User: The target is bacterial type-4 uracil-DNA glycosylase.

Target sequence: MIELYREVSSCTRCRLHEGRTKAVFGAGDAGADLMFIGEAPGAEEDRQGLPFVGRAGQLLNELLAGIELRRDDVFVANILKSRPPGNRDPQPDEIEACWPYLERQIQLIEPRVIATLGNFATKKITGSQVGITRVRGTPQVHELAGRTVFVFPVLHPAAALRTPSLAETLREDFAKLPGLLREPLPELEPPADAAMDPVAARPDPASQLDLFG

Starting binder: NDDDQESRMIRQFYYGGPMKQAEKALERLEASGEGDSERARIIRSLMEQLRAAVERNDNARIIALHIRLLSFIRQ

Folding the sequences together gives this model.
């Protein structure tokens, strides 16, 4: 873990290093069962080199406290390790360059549950176009970085800063996490096309492989 | 710059979690009547050494000790 931290801290794989103050690797327990994945660092995260330290991060701490967890009990990361200028959306080439770090974090941490924070992170992690409001609060089973995990989509805490009633929705969803952490992980079955038709055993590359590789 | 930030990251990565796992492992050993076993003594000794390494900011020793501690609690 610390060797990967050093690599990310000096990373120049994409243009975002030119505008950042500090890379934001992630933070927390390197053996955590619960990992949070957001989109990208904001302004305060970029300045401090730490994930979720702004106002949204303070709400994340309150949500964790509500389920008897602290930051030291979990691992928090983003898909991007560098802040996009003006907090613009991540671009595909930036995601592609940065994605191997997230894969290595998942491999090293070995989480049981990955909670995705907001619409962007949920879509990228699940490989689905379904919006966050339809999938939030319902666990999914995925293979990520060669591991079977629960993916648990939740609203981004920043949404509750503008719309305070969404904090209740977040608390309701967070209340499900302790039970999910105790659930046994199922073994993923082979891809449906490979299992259902021997002639279709050569899967279409576009249909199934691009969650991770 | 930041040996201070790297030291904070090392503590976050390798201290709290291993110590909690070690405490649970000791609770299981005590419940099975093995609280005075050689395995339980080694776990307590490694916990004490890891705590001392964190207090001194001995990053190399923190990294080495958390590996040794986890190996004993993971069978």
């Amino acid at each position: 873990m610390i060797e990967l931290y050093r690599e990310v801290s000096s990373c120049t794989r994409c243009r975002l290093h030119e505008g950042r103050t500090k890379a934001v690797f992630g933070a927390g327990d390197a053996g955590a069962d619960l990992m949070f994945i957001g989109e990208a660092p904001g302004a305060e995260e970029d300045r401090q080199g730490l994930p979720f330290v702004g106002r949204a991060g303070q709400l994340l701490n309150e949500l964790l406290a509500g389920i008897e967890l602290r930051r030291d009990d979990v691992f928090v990361a983003n898909i991007l390790k560098s802040r996009p200028p003006g907090n613009r959306d991540p671009q595909p080439d930036e995601i592609e360059a940065c994605w191997p770090y997230l894969e290595r974090q998942i491999q090293l941490i070995e989480p049981r549950v990955i909670a995705t924070l907001g619409n962007f992170a949920t879509k990228k992690i699940t490989g689905s176009q379904v919006g966050i409001t339809r999938v939030r609060g319902t666990p999914q089973v995925h293979e990520l970085a060669g591991r079977t995990v629960f993916v648990f989509p939740v609203l981004h805490p920043a949404a509750a800063l503008r719309t305070p009633s969404l904090a209740e929705t977040l608390r309701e969803d967070f209340a499900k996490l302790p039970g999910l952490l105790r659930e046994p992980l199922p073994e993923l079955e082979p891809p449906a096309d490979a299992a259902m038709d021997p002639v279709a055993a050569r899967p279409d590359p576009a249909s199934q492989l691009d969650l991770f590789g | 710059n930041d040996d201070d930030q790297e030291s904070r990251m090392i503590r976050q990565f390798y201290y709290g979690g291993p110590m909690k796992q070690a405490e649970k492992a000791l609770e299981r050993l005590e419940a099975s009547g093995e609280g005075d076993s050689e395995r339980a003594r080694i776990i307590r000794s490694l916990m004490e050494q890891l705590r001392a390494a964190v207090e001194r900011n001995d990053n190399a020793r923190i990294i080495a000790l958390h590996i040794r501690l986890l190996s004993f609690i993971r069978q």

All structures and outcomes here are computed predictions, not laboratory measurements.

What happens with the binder replacements Q5->L and M9->F?

Advisor: The predicted effect is strongly negative. In the binder's first helix, Q5 hydrogen-bonds to the backbone of target G49, and M9 rests against target Y5 and A27. The mutant cannot be placed reliably. Leucine cannot make that hydrogen bond and phenylalanine is bulkier than methionine, so either could be responsible.

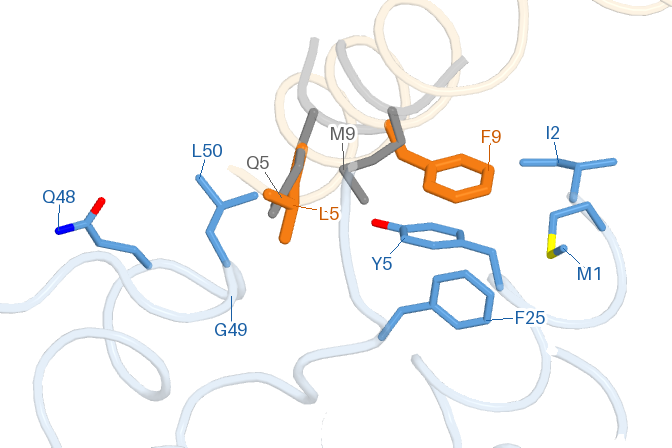
Q5->L and M9->F near target Y5, F25 and G49, with old side chains gray, new ones orange and target residues blue. The close-ups each come from a single predicted structure, whose polar contacts are dashed; the text counts only contacts that most of the models share.

User: What about M9->Q with F13->M?

Advisor: This pair is expected to reduce affinity sharply. Binder F13 sits among target M1, I2, Y5, F25, A30 and F75, a largely hydrophobic pocket. The mutant has no dependable pose, perhaps because it removes that ring while making position 9 polar.

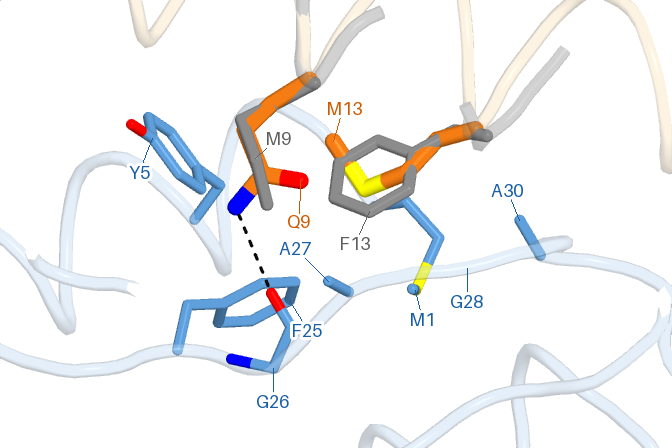
M9->Q and F13->M beside target M1, Y5, F25 and A27.

User: And E6->Y with K20->M?

Advisor: By the model, this mutant is far less likely to bind. Binder E6 forms a salt bridge with target R6, and binder K20 with target D73. Both charges disappear, which may explain why no clear binding mode emerges.

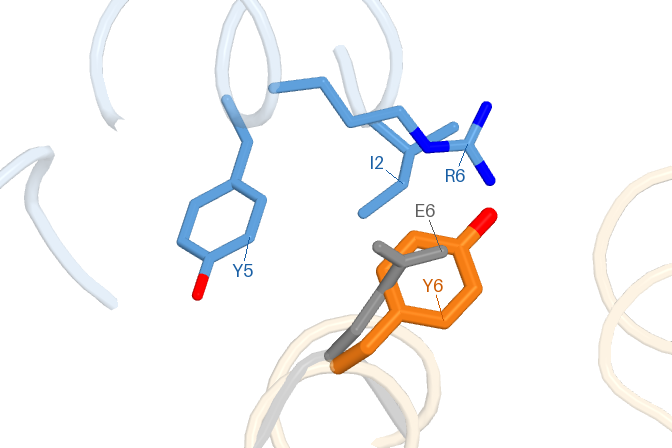
E6->Y overlaid on the earlier pose, near target I2, Y5 and R6.

User: How do Q5->T and F13->I fare?

Advisor: They are predicted to impair binding severely, leaving the binder's position uncertain. Threonine may be too short to reach target G49, and isoleucine may fill the pocket less well than a ring. Both are also beta-branched, which helices tend to disfavor.

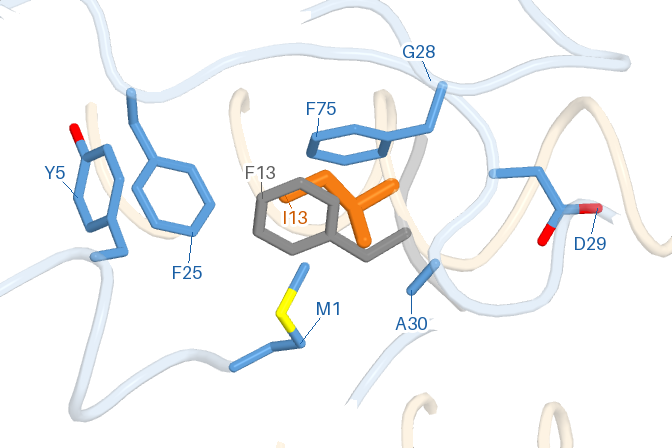
F13->I among target M1, Y5, F25 and F75.

User: What does G17->L do alone?

Advisor: The modelled interface deteriorates badly. Binder G17, in the first helix, only grazes target D29, and with leucine no trustworthy pose is found. Possibly the helix passes too close to the target to fit a large side chain.

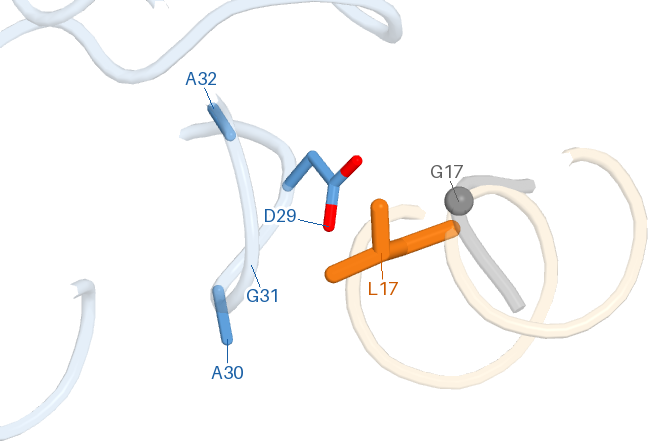
G17->L overlaid on the earlier pose, beside target D29, A30 and G31.

User: What about Q5->R with K20->R?

Advisor: These replacements are expected to enhance affinity. Binder R5 keeps the hydrogen bond to target G49 and adds one to target Y5. Binder R20 bridges to both D72 and D73 on the target and lies against target R70, despite their like charges. Arginine's broad charged group plausibly suits the paired acids, though neither replacement is tested alone.

Elsewhere, binder P18 and Q21 engage target D29, while binder E6 and Y14 lose some packing. This mutant becomes the working design.

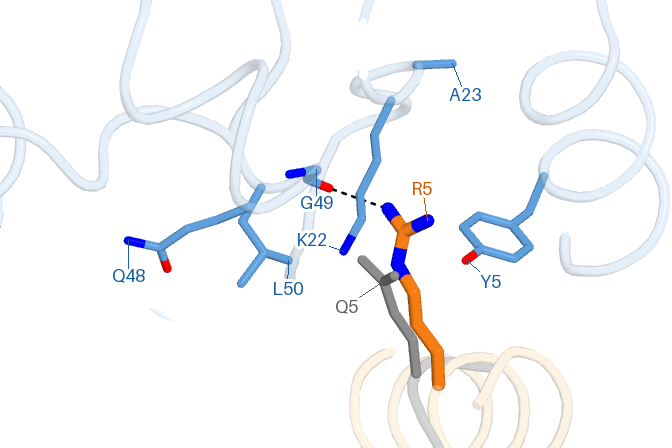
Q5->R near target Y5, K22 and G49.

User: From there, what do M9->A and F13->L do?

Advisor: Their predicted effect is very negative. Binder A9 still touches target Y5, but L13 retains only M1, A30 and F75 of the target pocket, losing I2, Y5 and F25. Hydrogen bonds from binder R5 to target Y5 and from binder Q12 to target G28 also vanish. An underfilled pocket is a likely cause, though the shorter residue 9 may contribute.

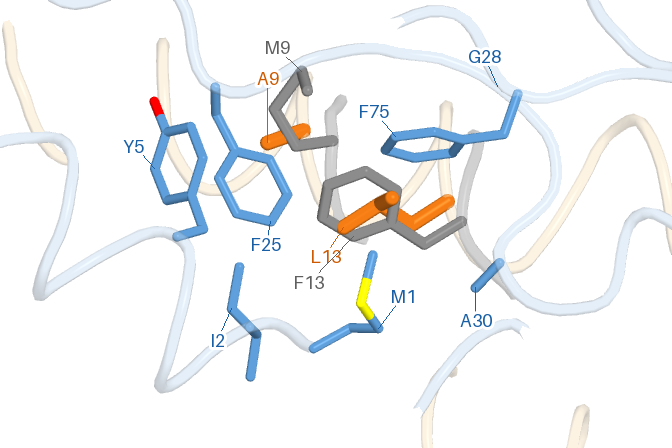
M9->A and F13->L with target I2, Y5, F25 and F75.

User: And H66->F, in the third helix?

Advisor: It is predicted to improve binding. Histidine merely brushes target D29, A30 and G31, whereas phenylalanine settles against A30 and G31 as binder L70 loses its contact with the latter. A polar histidine may be poorly suited to this alanine-glycine stretch. F66 joins the working design.

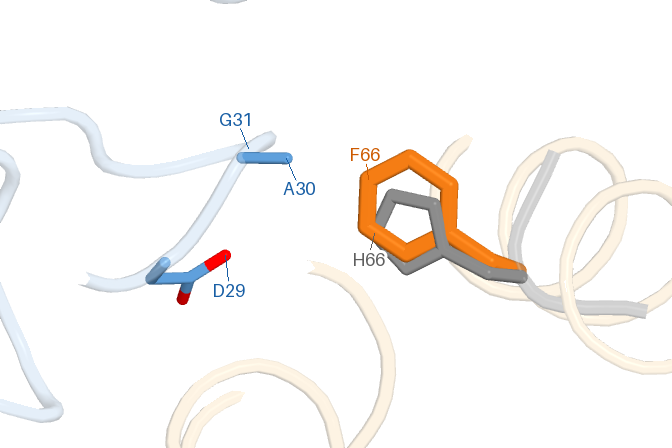
H66->F beside target D29, A30 and G31.

User: What comes of Q12->I with R74->K?

Advisor: The modelled interface improves. In the first helix, binder Q12's hydrogen bond to the backbone of target G28 gives way to I12 packing against target A27 and G28. In a binder loop, K74 keeps arginine's bond to the backbone of target G31, drops the one to target I109, and moves the salt bridge from target E110 to D33. Either the nonpolar contact or the new charge pairing could be helping, and both replacements carry forward.

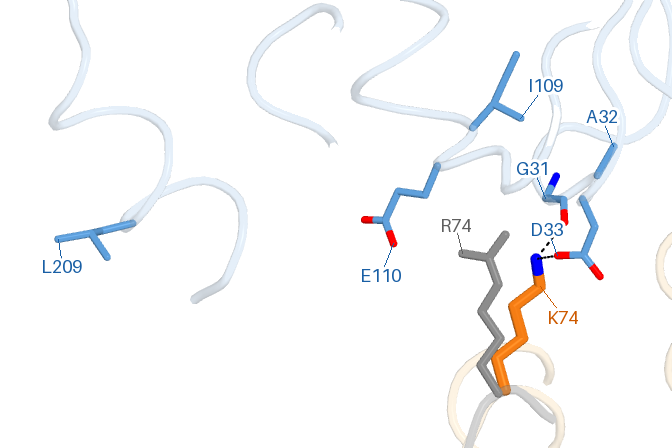
R74->K near target G31, D33, I109 and E110.

User: How does R20->Y compare?

Advisor: This mutant is less likely to bind, by the model. Tyrosine still leans on target D73 but loses the salt bridge and the packing with target R70. The backbone hydrogen bond from binder G17 to target D72 goes too. This suggests that positive charge matters here, so the working design keeps R20.

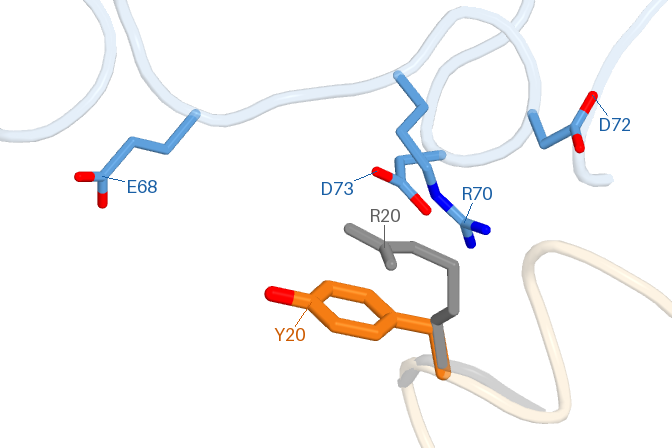
R20->Y with target R70, D72 and D73.

User: What about G17->H?

Advisor: It is expected to reduce affinity greatly. Histidine touches and hydrogen-bonds to target D29, but glycine's backbone bond to target D72 is lost. Binder P18 and Q21 also let go of D29, and Q21 of target G31. As with leucine, a large side chain seems to disrupt a close fit.

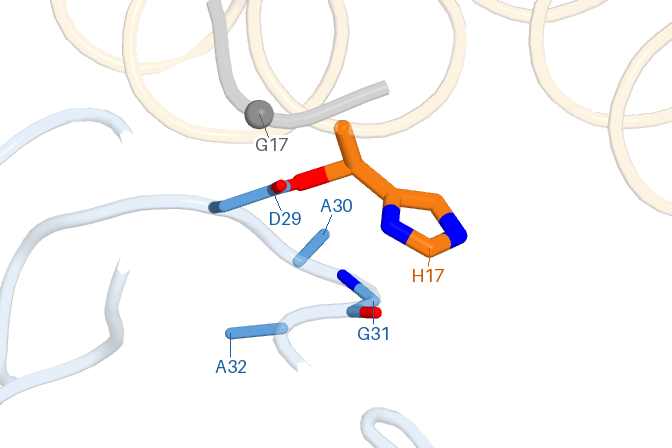
G17->H near target D29, A30 and G31, with the old binder overlaid on the new pose.

User: And F66->G?

Advisor: Predicted binding is essentially unchanged. Glycine makes no lasting target contact, but binder L70 now covers target A30 and G31, and binder K74 also rests on G31. Binder Y14 loses its hydrogen bond to target I2. Neighbors apparently compensate for the ring, so the earlier gain may owe more to removing histidine than to adding phenylalanine. The working design retains F66.

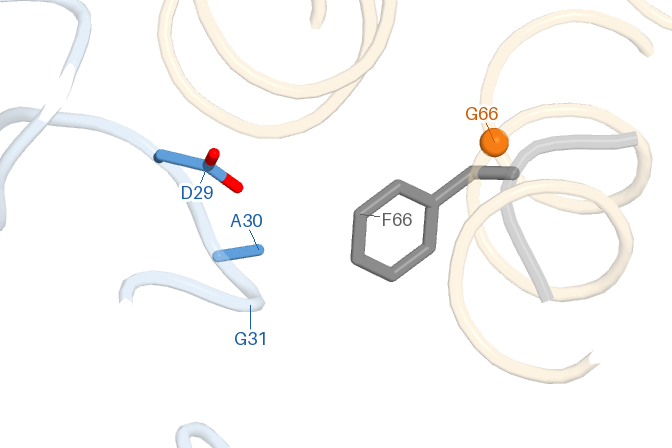
F66->G beside target D29, A30 and G31.

User: What does P18->D do?

Advisor: The model makes this mutant much less likely to bind. Binder P18, in the first helix, lies against target D29, and the aspartate version finds no reliable pose. Repulsion between the two acids is a reasonable guess, as is a change in helix shape without proline.

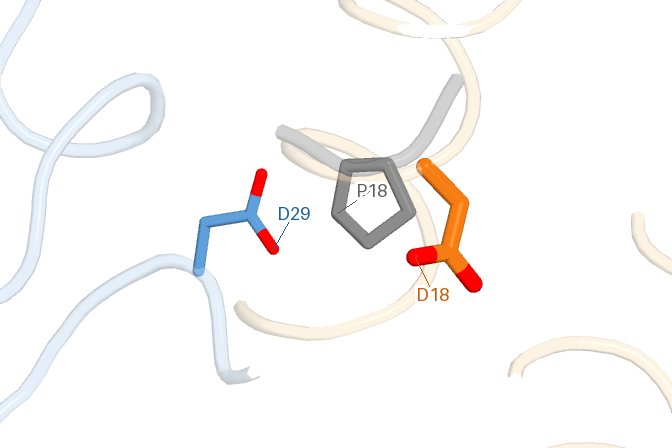
P18->D overlaid on the earlier pose, next to target D29.

User: How about E6->N with F66->H?

Advisor: Together they are predicted to impair binding substantially. Binder N6 still contacts target I2, but the salt bridge to target R6 becomes a hydrogen bond. Binder H66 only skims target A30, giving up phenylalanine's packing. Histidine's earlier showing suggests it bears part of the cost, and the lost charge may add to it.

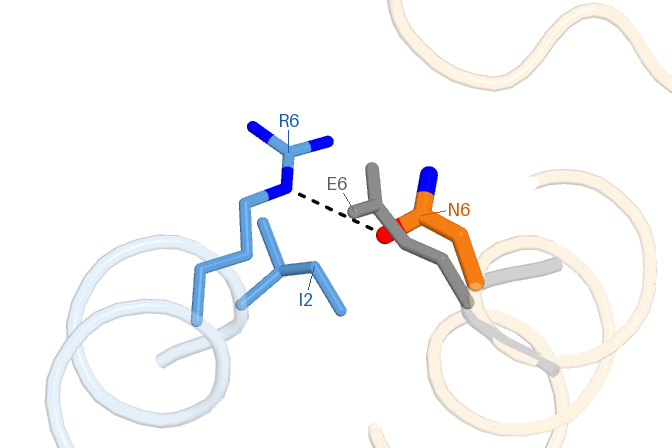
E6->N with target I2 and R6.

User: And E6->N with R20->D?

Advisor: The modelled interface deteriorates drastically, with no credible pose left. The replacements remove the partners of target R6 and D73, and binder D20 would put an acid near target D72 and D73. Lost attraction and added repulsion are plausible causes, but their shares cannot be separated.

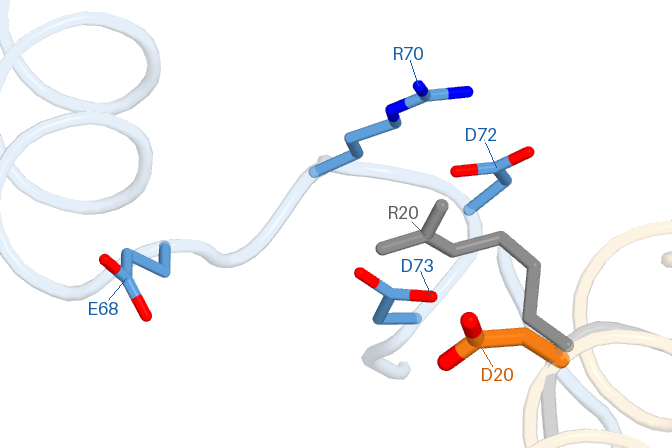
R20->D overlaid on the earlier pose, near target R70, D72 and D73.

User: Which design is best overall?

Advisor: The working design carrying Q5->R, Q12->I, K20->R, H66->F and R74->K. By the model it is far more likely to bind than the start, and its interface is predicted with confidence.

Final sequence: NDDDRESRMIRIFYYGGPMRQAEKALERLEASGEGDSERARIIRSLMEQLRAAVERNDNARIIALFIRLLSFIKQ

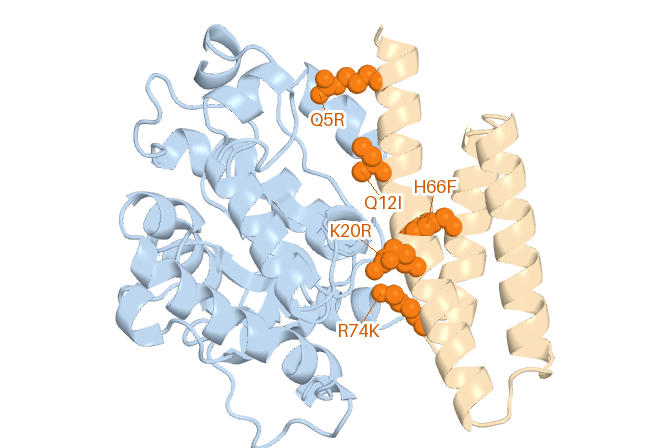
The whole final complex, with the target pale blue, the binder pale orange and side chains that differ from the start as orange spheres.

User: What does this target want from a binder?

Advisor: The predictions favor a first helix with a hydrophobic center and complementary charges on either side. Binder F13 fills the pocket formed by target M1, I2, Y5, F25 and F75, supported by nonpolar packing from binder M9, I10, I12 and Y14. An acid at binder position 6 meets target R6, and a positive residue at 20 meets target D73. Binder R5 is less certain: in the final model it lacks its earlier hydrogen bonds and sits near the like-charged target K22.

Along the target loop from D29 to D33, the predictions favor a close fit, with binder G17 left small, P18 packing, Q21 hydrogen-bonding and K74 pairing with target D33. Binder position 66 accepts phenylalanine or glycine, while histidine fares worse.

They argue against bulk at binder position 17, an acid at 18 and loss of the positive charge at 20. Every mutant replacing binder E6, M9 or F13 also fares much worse, although each of those carries a second replacement.